# Varying a nanobody against a cyanobacterial mitomycin resistance protein

How can a binder satisfy a surface where greasy and charged side chains lie close together? This site on the mitomycin resistance protein from Cyanophyceae combines helices and a loop, mixing aromatic and aliphatic groups that favor burial with polar groups that need water or a partner. All structures and binding outcomes here were computed, not measured.

Target sequence: MQKPLNEVKKLEDLPNIGKAISADLRSIGIDSPNQLKLREPLDIFNELASVMWHRHDPCLLDSLISAKRFLNGEAAQPWWHYTDERRILLKSYAKEKRNIEI

Starting nanobody: QVQLVESGGGSVQAGGSLRLSCAASGQISDFLYVGWFRQAPGKEREGVAALYILLGKTYYADSVKGRFTVSLDNAKNTVYLQMNSLKPEDTALYYCAAQDISSTIRGPPDGYDYWGQGTQVTVSA

In silico complex, binder last:
Amino acid sequence: MQKPLNEVKKLEDLPNIGKAISADLRSIGIDSPNQLKLREPLDIFNELASVMWHRHDPCLLDSLISAKRFLNGEAAQPWWHYTDERRILLKSYAKEKRNIEI
Amino acid sequence: QVQLVESGGGSVQAGGSLRLSCAASGQISDFLYVGWFRQAPGKEREGVAALYILLGKTYYADSVKGRFTVSLDNAKNTVYLQMNSLKPEDTALYYCAAQDISSTIRGPPDGYDYWGQGTQVTVSA
Repeated sequence: MQKPLNEVKKLEDLPNIGKAISADLRSIGIDSPNQLKLREPLDIFNELASVMWHRHDPCLLDSLISAKRFLNGEAAQPWWHYTDERRILLKSYAKEKRNIEI
Repeated sequence: QVQLVESGGGSVQAGGSLRLSCAASGQISDFLYVGWFRQAPGKEREGVAALYILLGKTYYADSVKGRFTVSLDNAKNTVYLQMNSLKPEDTALYYCAAQDISSTIRGPPDGYDYWGQGTQVTVSA
């Protein structure tokens, strides 16, 4: 059962954010719900790439979107509610980056 | 249906080099990651290297750092694994794998949607 917004104190209290994701967030300097709220989900997702490597999957971005929307006052929803938004976001970003040389 | 085709495997003496290729039938821009994995007889498959497409960043297992390099040729829709200073313990079947940006697959060890058939690398002492 999801805590109401006014009872959220730590990252693990957020929808779709468990112990493993919380530890990864802390490792990149996001220690609290308020710090997460101040950041764009895609920016957080990209920073997590450096610490998650093979665990870094696109559904993580759904969870980050979910958490931020909840912190902004929207109802808690399962992460998969945001998959279409994530797909659009990543496809748009990938299109901007299609000339990246490696 | 996305297909990944590896090539470039073979036999080489220790200290030698090989370059593996992973040609994708789909657009590289549709992937979040392209990774290289290997499996030696009697061992579990392990991640060797990965390329995060959106930022162009590369990652390597500790056992291959400094010896292996991942690169991308966008024009050929192909990812390479350059393997230098090869050791007998690098002997394995090498797989290319890709993670779709639209994927809903979660979890280790592989969160990858597409896999090649593998190419054998054999390093003799």

Numbering runs sequentially along each chain, not by an antibody scheme. Every replacement was made in the nanobody, and each candidate was built on and compared with the current lead, initially the starting design.

## L54→Q

In CDR2, L54 rested against the target's helical Y93 and A94. With glutamine there, computed binding went down. Q54 hydrogen-bonded to the target's L90 backbone and touched L90 and Y93, but left A94. A polar amide probably suited this greasy patch less well.

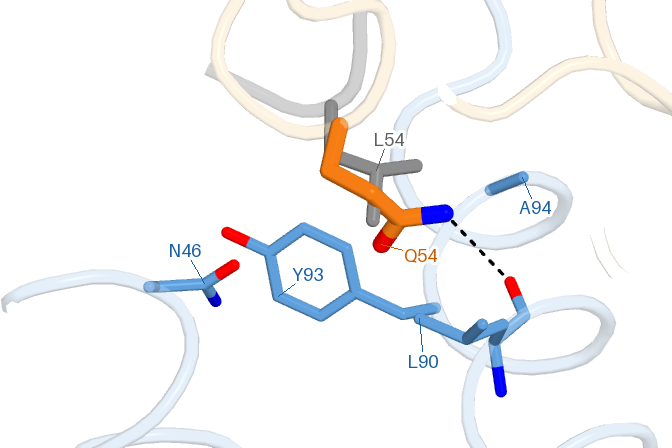
L54→Q near target L90, Y93 and A94, with the old side chain gray, the new one orange and target residues blue. Only one of the repeated predictions is pictured each time, with dashes for its possible hydrogen bonds; the text follows the consensus of the predictions, so the two can differ.

## Y33→I/Y52→L/I101→L

Y33 in CDR1 hydrogen-bonded to target H56. Y52 in CDR2 bonded to target N46 and touched A49 and H56, while I101 in CDR3 met target R86 and L90. Computed binding fell sharply. L101 kept its contacts and added K91, but I33 lost its hydrogen bond and L52 only grazed the target. Removing the tyrosines was the likelier cause, though this candidate could not separate the replacements.

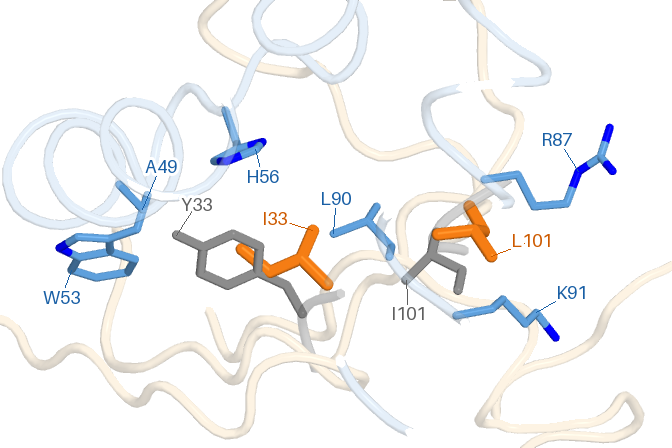
I101→L and Y33→I with target W53, H56, L90 and K91.

## L54→F

Phenylalanine was next to replace the leucine facing target Y93 and A94. Computed binding went up, making this the current lead. F54 kept the same partners, perhaps covering them more fully with its ring. Elsewhere, nanobody S29 gained a hydrogen bond to target R98.

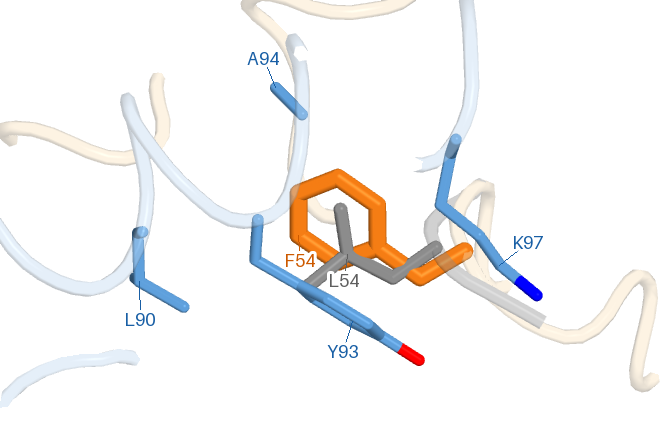
L54→F beside target Y93 and A94.

## G107→A

The backbone of G107 in CDR3 hydrogen-bonded to D57 in the target's loop. Alanine left computed binding about level, and the lead stood. A107 had no lasting contact with the target, suggesting that this bond contributed little.

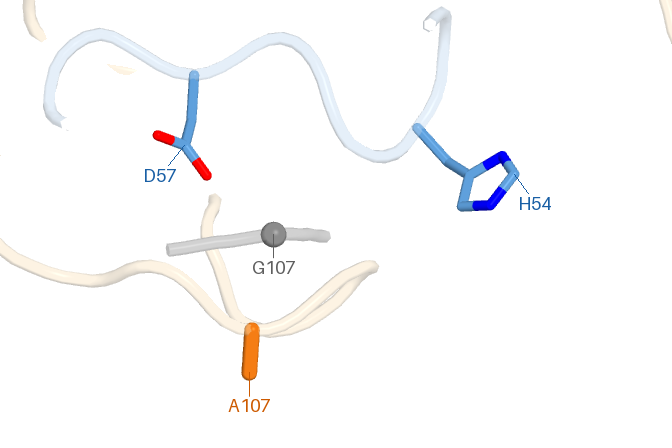
G107→A near target H54 and D57.

## G107→S

The same glycine, with its backbone bond to target D57, became serine. Again computed binding hardly moved, so glycine stayed. S107 bonded to target D57 and the H54 backbone, and touched R55. These bonds may simply have replaced equally good ones to water.

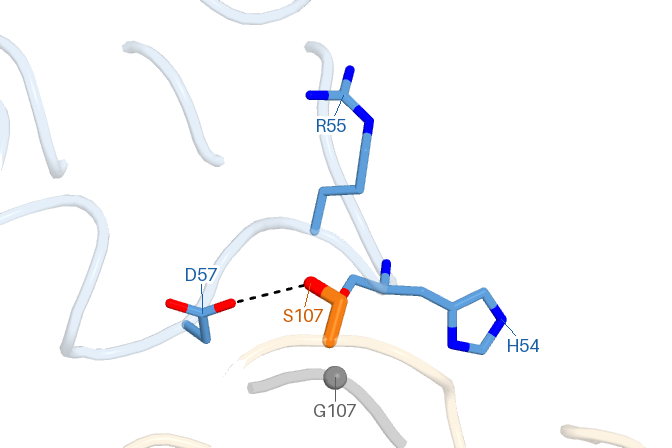
G107→S with target H54, R55 and D57.

## L32→F/Y52→F/R106→W

L32 in CDR1 lay against target F45, D57 and P58, and Y52 bonded to target N46. R106 in CDR3 touched target C59 and formed a salt bridge with D57. The combination sent computed binding far down. F32 added target L90 and W106 reached L60 and W79, but the N46 bond and the salt bridge vanished. Extra hydrophobic contact apparently did not compensate, although no single replacement could be blamed.

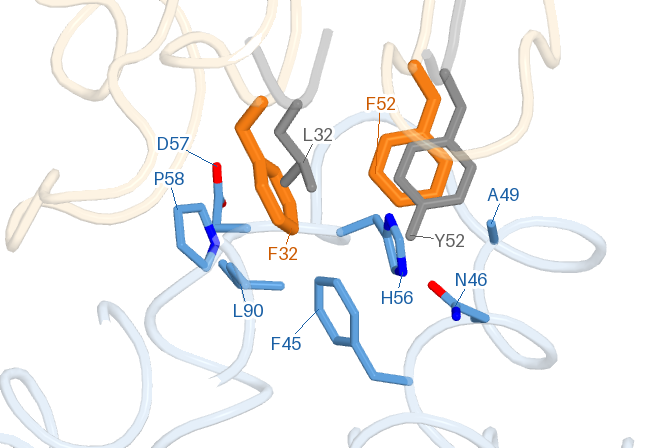
L32→F and Y52→F among target F45, N46, H56, P58 and L90.

## F54→M

Methionine replaced the ring covering target Y93 and A94. Computed binding declined, and F54 was kept. M54 retained both partners and added a backbone hydrogen bond to target K97, but its flexible chain may have fitted less snugly.

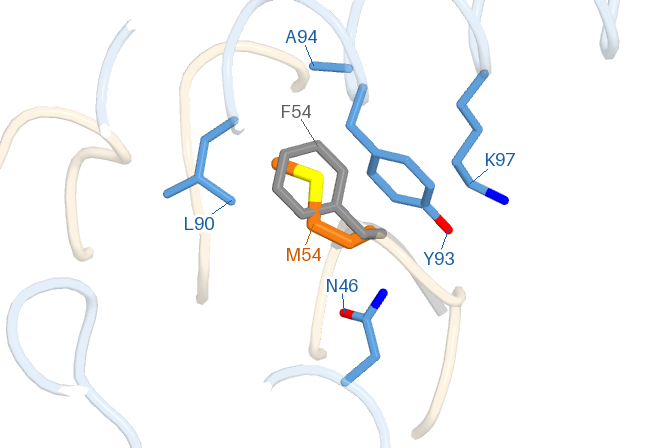
F54→M beside target Y93, A94 and K97.

## Y33→L

Y33, which both leaned on and hydrogen-bonded to target H56, became leucine. A large drop in computed binding followed. L33 scarcely reached target W53 and H56, and nanobody Y59 lost its bond to the target's A49 backbone. Leucine, shorter and without a hydroxyl, seemed unable to fill tyrosine's role.

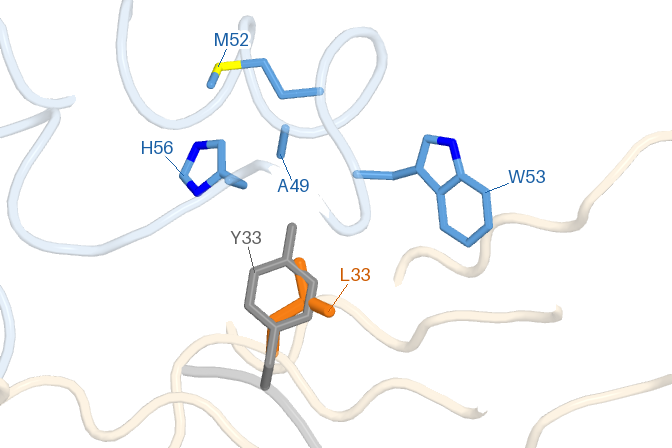
Y33→L near target W53 and H56.

## F54→K/Y59→E/T104→S

F54 covered target Y93 and A94, and Y59 in CDR2 touched target W53 and bonded to the A49 backbone. T104 in CDR3 only brushed the target. Computed binding went down steeply, and the complex could not be modelled with confidence. Placing charges where aromatic rings had met the target was a plausible cause, but there were no reliable contacts to check.

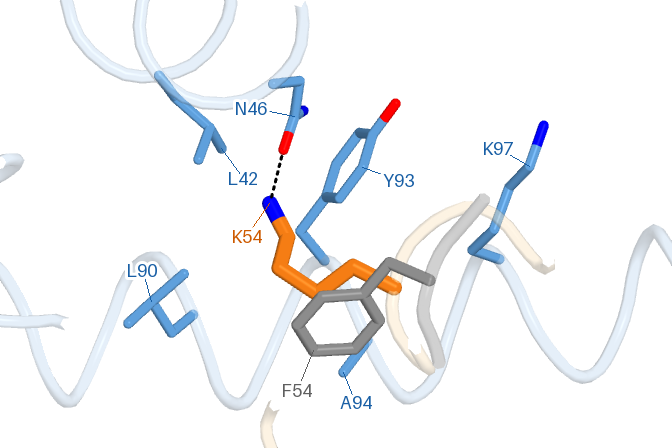
F54→K near target L90, Y93 and A94.

## L55→F

L55 in CDR2 sat against the target's helical N46. Phenylalanine lowered computed binding greatly. F55 still touched N46, while nanobody S102 lost its backbone bond to target R87. The ring may have shifted the binder, but the contacts did not explain so large a loss.

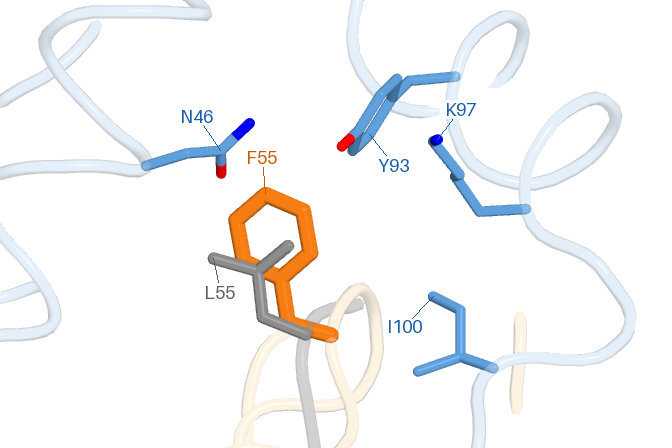
L55→F with target N46, Y93 and K97.

## S102→D

S102 in CDR3 touched the target's helical R87 and bonded to it through its own backbone. With aspartate, computed binding rose, and this candidate became the current lead. D102 kept the backbone bond and formed salt bridges with target R87 and K91. Its negative charge probably complemented this positive face of the helix.

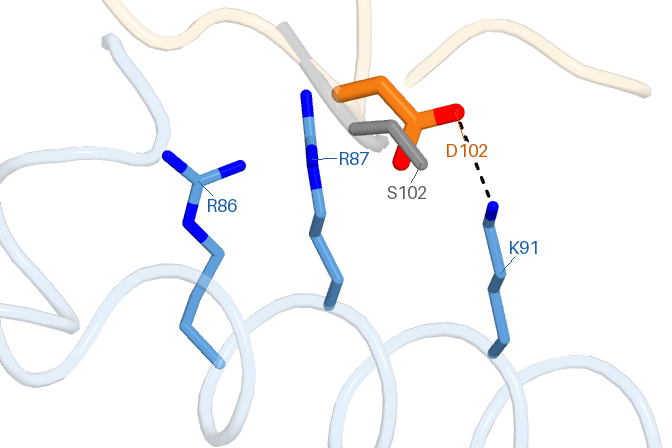
S102→D facing target R86, R87 and K91.

## L55→V

Valine replaced the leucine next to target N46. Computed binding went down, so L55 remained. V55 still touched N46, but in CDR3, Q99 lost target D57 and R106 lost W79. Since both a larger and a smaller residue had fared worse, leucine's shape probably mattered.

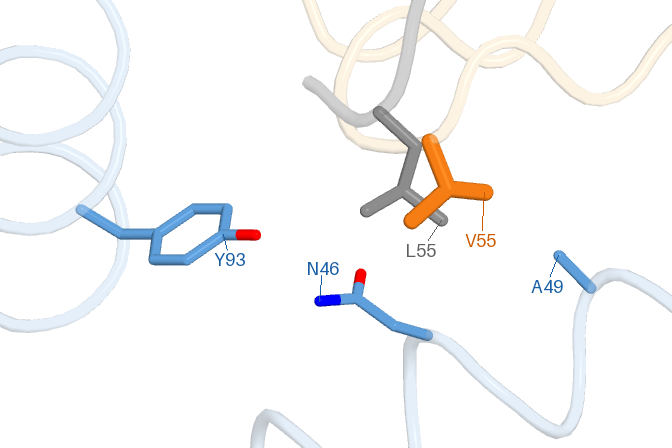
L55→V near target N46, A49 and Y93.

## Y33→F/F54→H/Y112→V

In the current lead, Y33 engaged target W53 and H56, and F54 covered target L90, Y93 and A94. Y112 in CDR3 touched target W53 and H54 and bonded to the W53 backbone. Computed binding plunged, and no dependable arrangement of the complex emerged. Losing both tyrosine hydroxyls while making position 54 more polar may have weakened several anchors together.

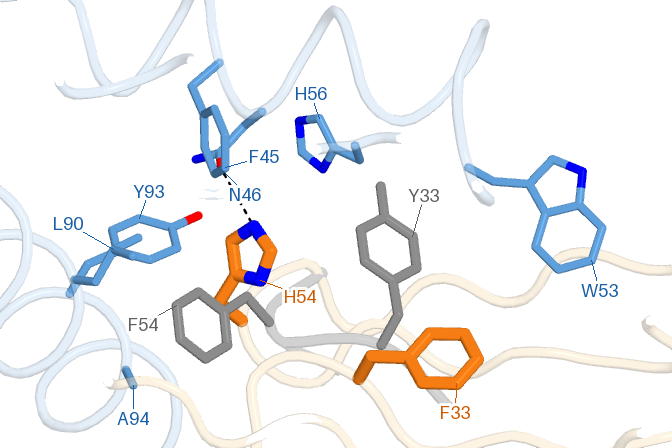
F54→H and Y33→F with target W53, H56, Y93 and A94.

## L32→F/Y33→K/D102→W

L32 touched target F45 and P58, Y33 engaged target W53 and H56, and D102 paired with target R87 and K91. This candidate showed a severe fall in computed binding. F32 added target L90, K33 bonded to the W53 and H56 backbones, and W102 lay against T83, D84 and R87 without salt bridges. Nanobody Y52 also lost its bond to target N46. Any of these changes could have contributed.

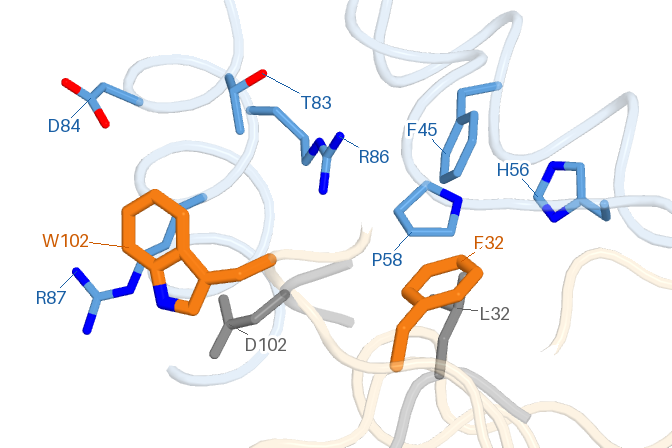
L32→F and D102→W with target F45, P58, T83, D84 and R87.

## S103→E

S103 in CDR3 touched target P58, and its backbone bonded to target R86. Glutamate brought computed binding down and was not retained here. E103 kept those contacts but formed no salt bridge, while neighboring D102 lost its backbone bond to target R87. The added charge apparently found no partner in this setting.

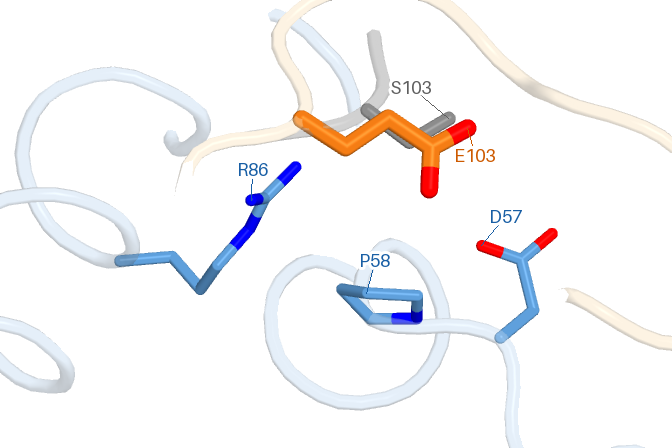
S103→E near target D57, P58 and R86.

## Y33→K

Lysine alone now replaced the tyrosine lying against target W53 and H56. Computed binding went down heavily. K33 bonded to the backbones of those residues but did not reproduce the ring's packing. Nanobody Y52 again lost its bond to target N46, and R106 its salt bridge with D57. This replacement by itself could thus account for much of the earlier loss with L32→F/Y33→K/D102→W.

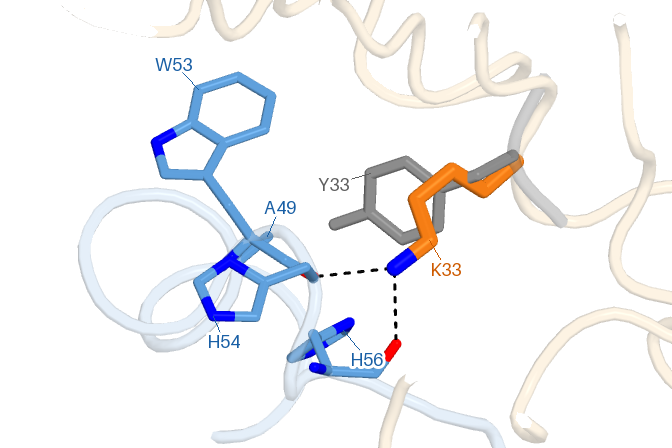
Y33→K beside target W53, H54 and H56.

## F31→L/F54→L/S103→E

F31 in CDR1 had no persistent target contact, F54 covered target L90, Y93 and A94, and S103 met target P58 and R86. Together, the replacements raised computed binding and gave a new lead. L31 stayed clear of the target, L54 touched Y93 and A94, and E103 kept serine's contacts. Nanobody R106 exchanged its salt bridge with target D57 for a hydrogen bond to S63, while the G107 backbone bonded to D57.

Earlier, L54 had trailed phenylalanine and E103 had lowered computed binding. A subtle repositioning of the loops may have changed their value, but the contacts did not explain the gain, and F31→L was never tested alone.

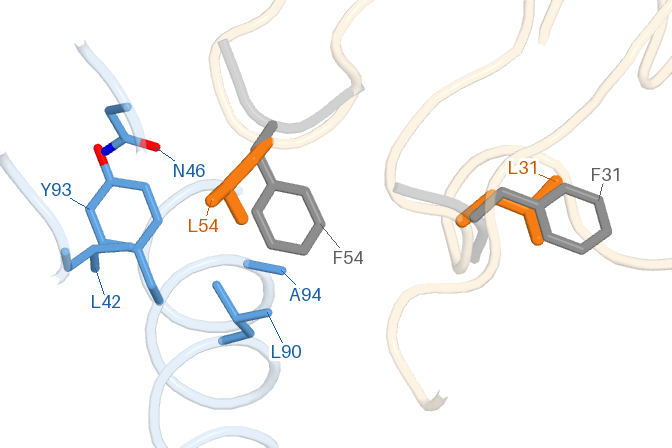
F54→L and F31→L with target L90, Y93 and A94.

## The resulting design

That last candidate was the best overall. It carried F31→L/S102→D/S103→E, with position 54 back at its original leucine. Its computed binding was far above that of the start, and its interface was predicted with confidence.

Final nanobody: QVQLVESGGGSVQAGGSLRLSCAASGQISDLLYVGWFRQAPGKEREGVAALYILLGKTYYADSVKGRFTVSLDNAKNTVYLQMNSLKPEDTALYYCAAQDIDETIRGPPDGYDYWGQGTQVTVSA

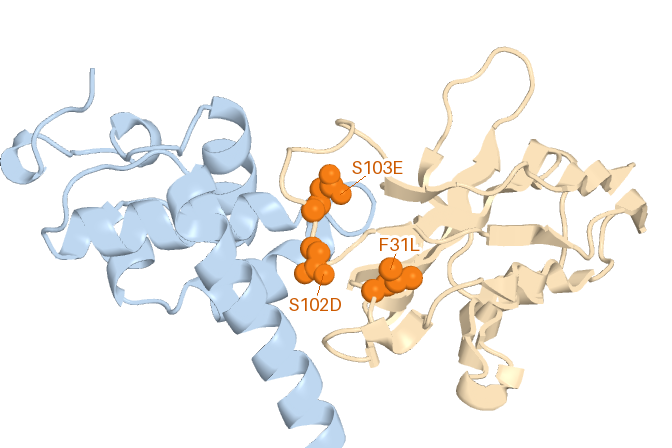
The final complex, with the target pale blue, the nanobody pale orange and side chains that differ from the start as orange spheres.

## What the predictions favor for this target

Against the target's W53–H56 loop, the predictions favored tyrosine at nanobody position 33, supplying both a ring and a hydrogen bond. Every candidate that replaced it fared far worse. Nanobody Y52, Y59 and Y112 extended this aromatic surface across target N46, A49, W53 and H54, and seemed worth keeping, although they were changed only in combinations.

Against the target's helices, the predictions favored leucine or phenylalanine at nanobody position 54, facing target Y93 and A94, and leucine at 55, beside N46. Nanobody L32 and I101 provided further hydrophobic contact with target F45, P58 and L90. Aspartate at nanobody position 102 gave the clearest gain from charge, pairing with target R87 and K91, whereas glutamate at 103 was favored only alongside other replacements. Position 107 tolerated glycine, alanine or serine.

The predictions argued against stripping out the nanobody's tyrosines, putting polar side chains at 54, or resizing 55. Extra hydrogen bonds did not reliably improve computed binding, especially when they came at the expense of hydrophobic packing.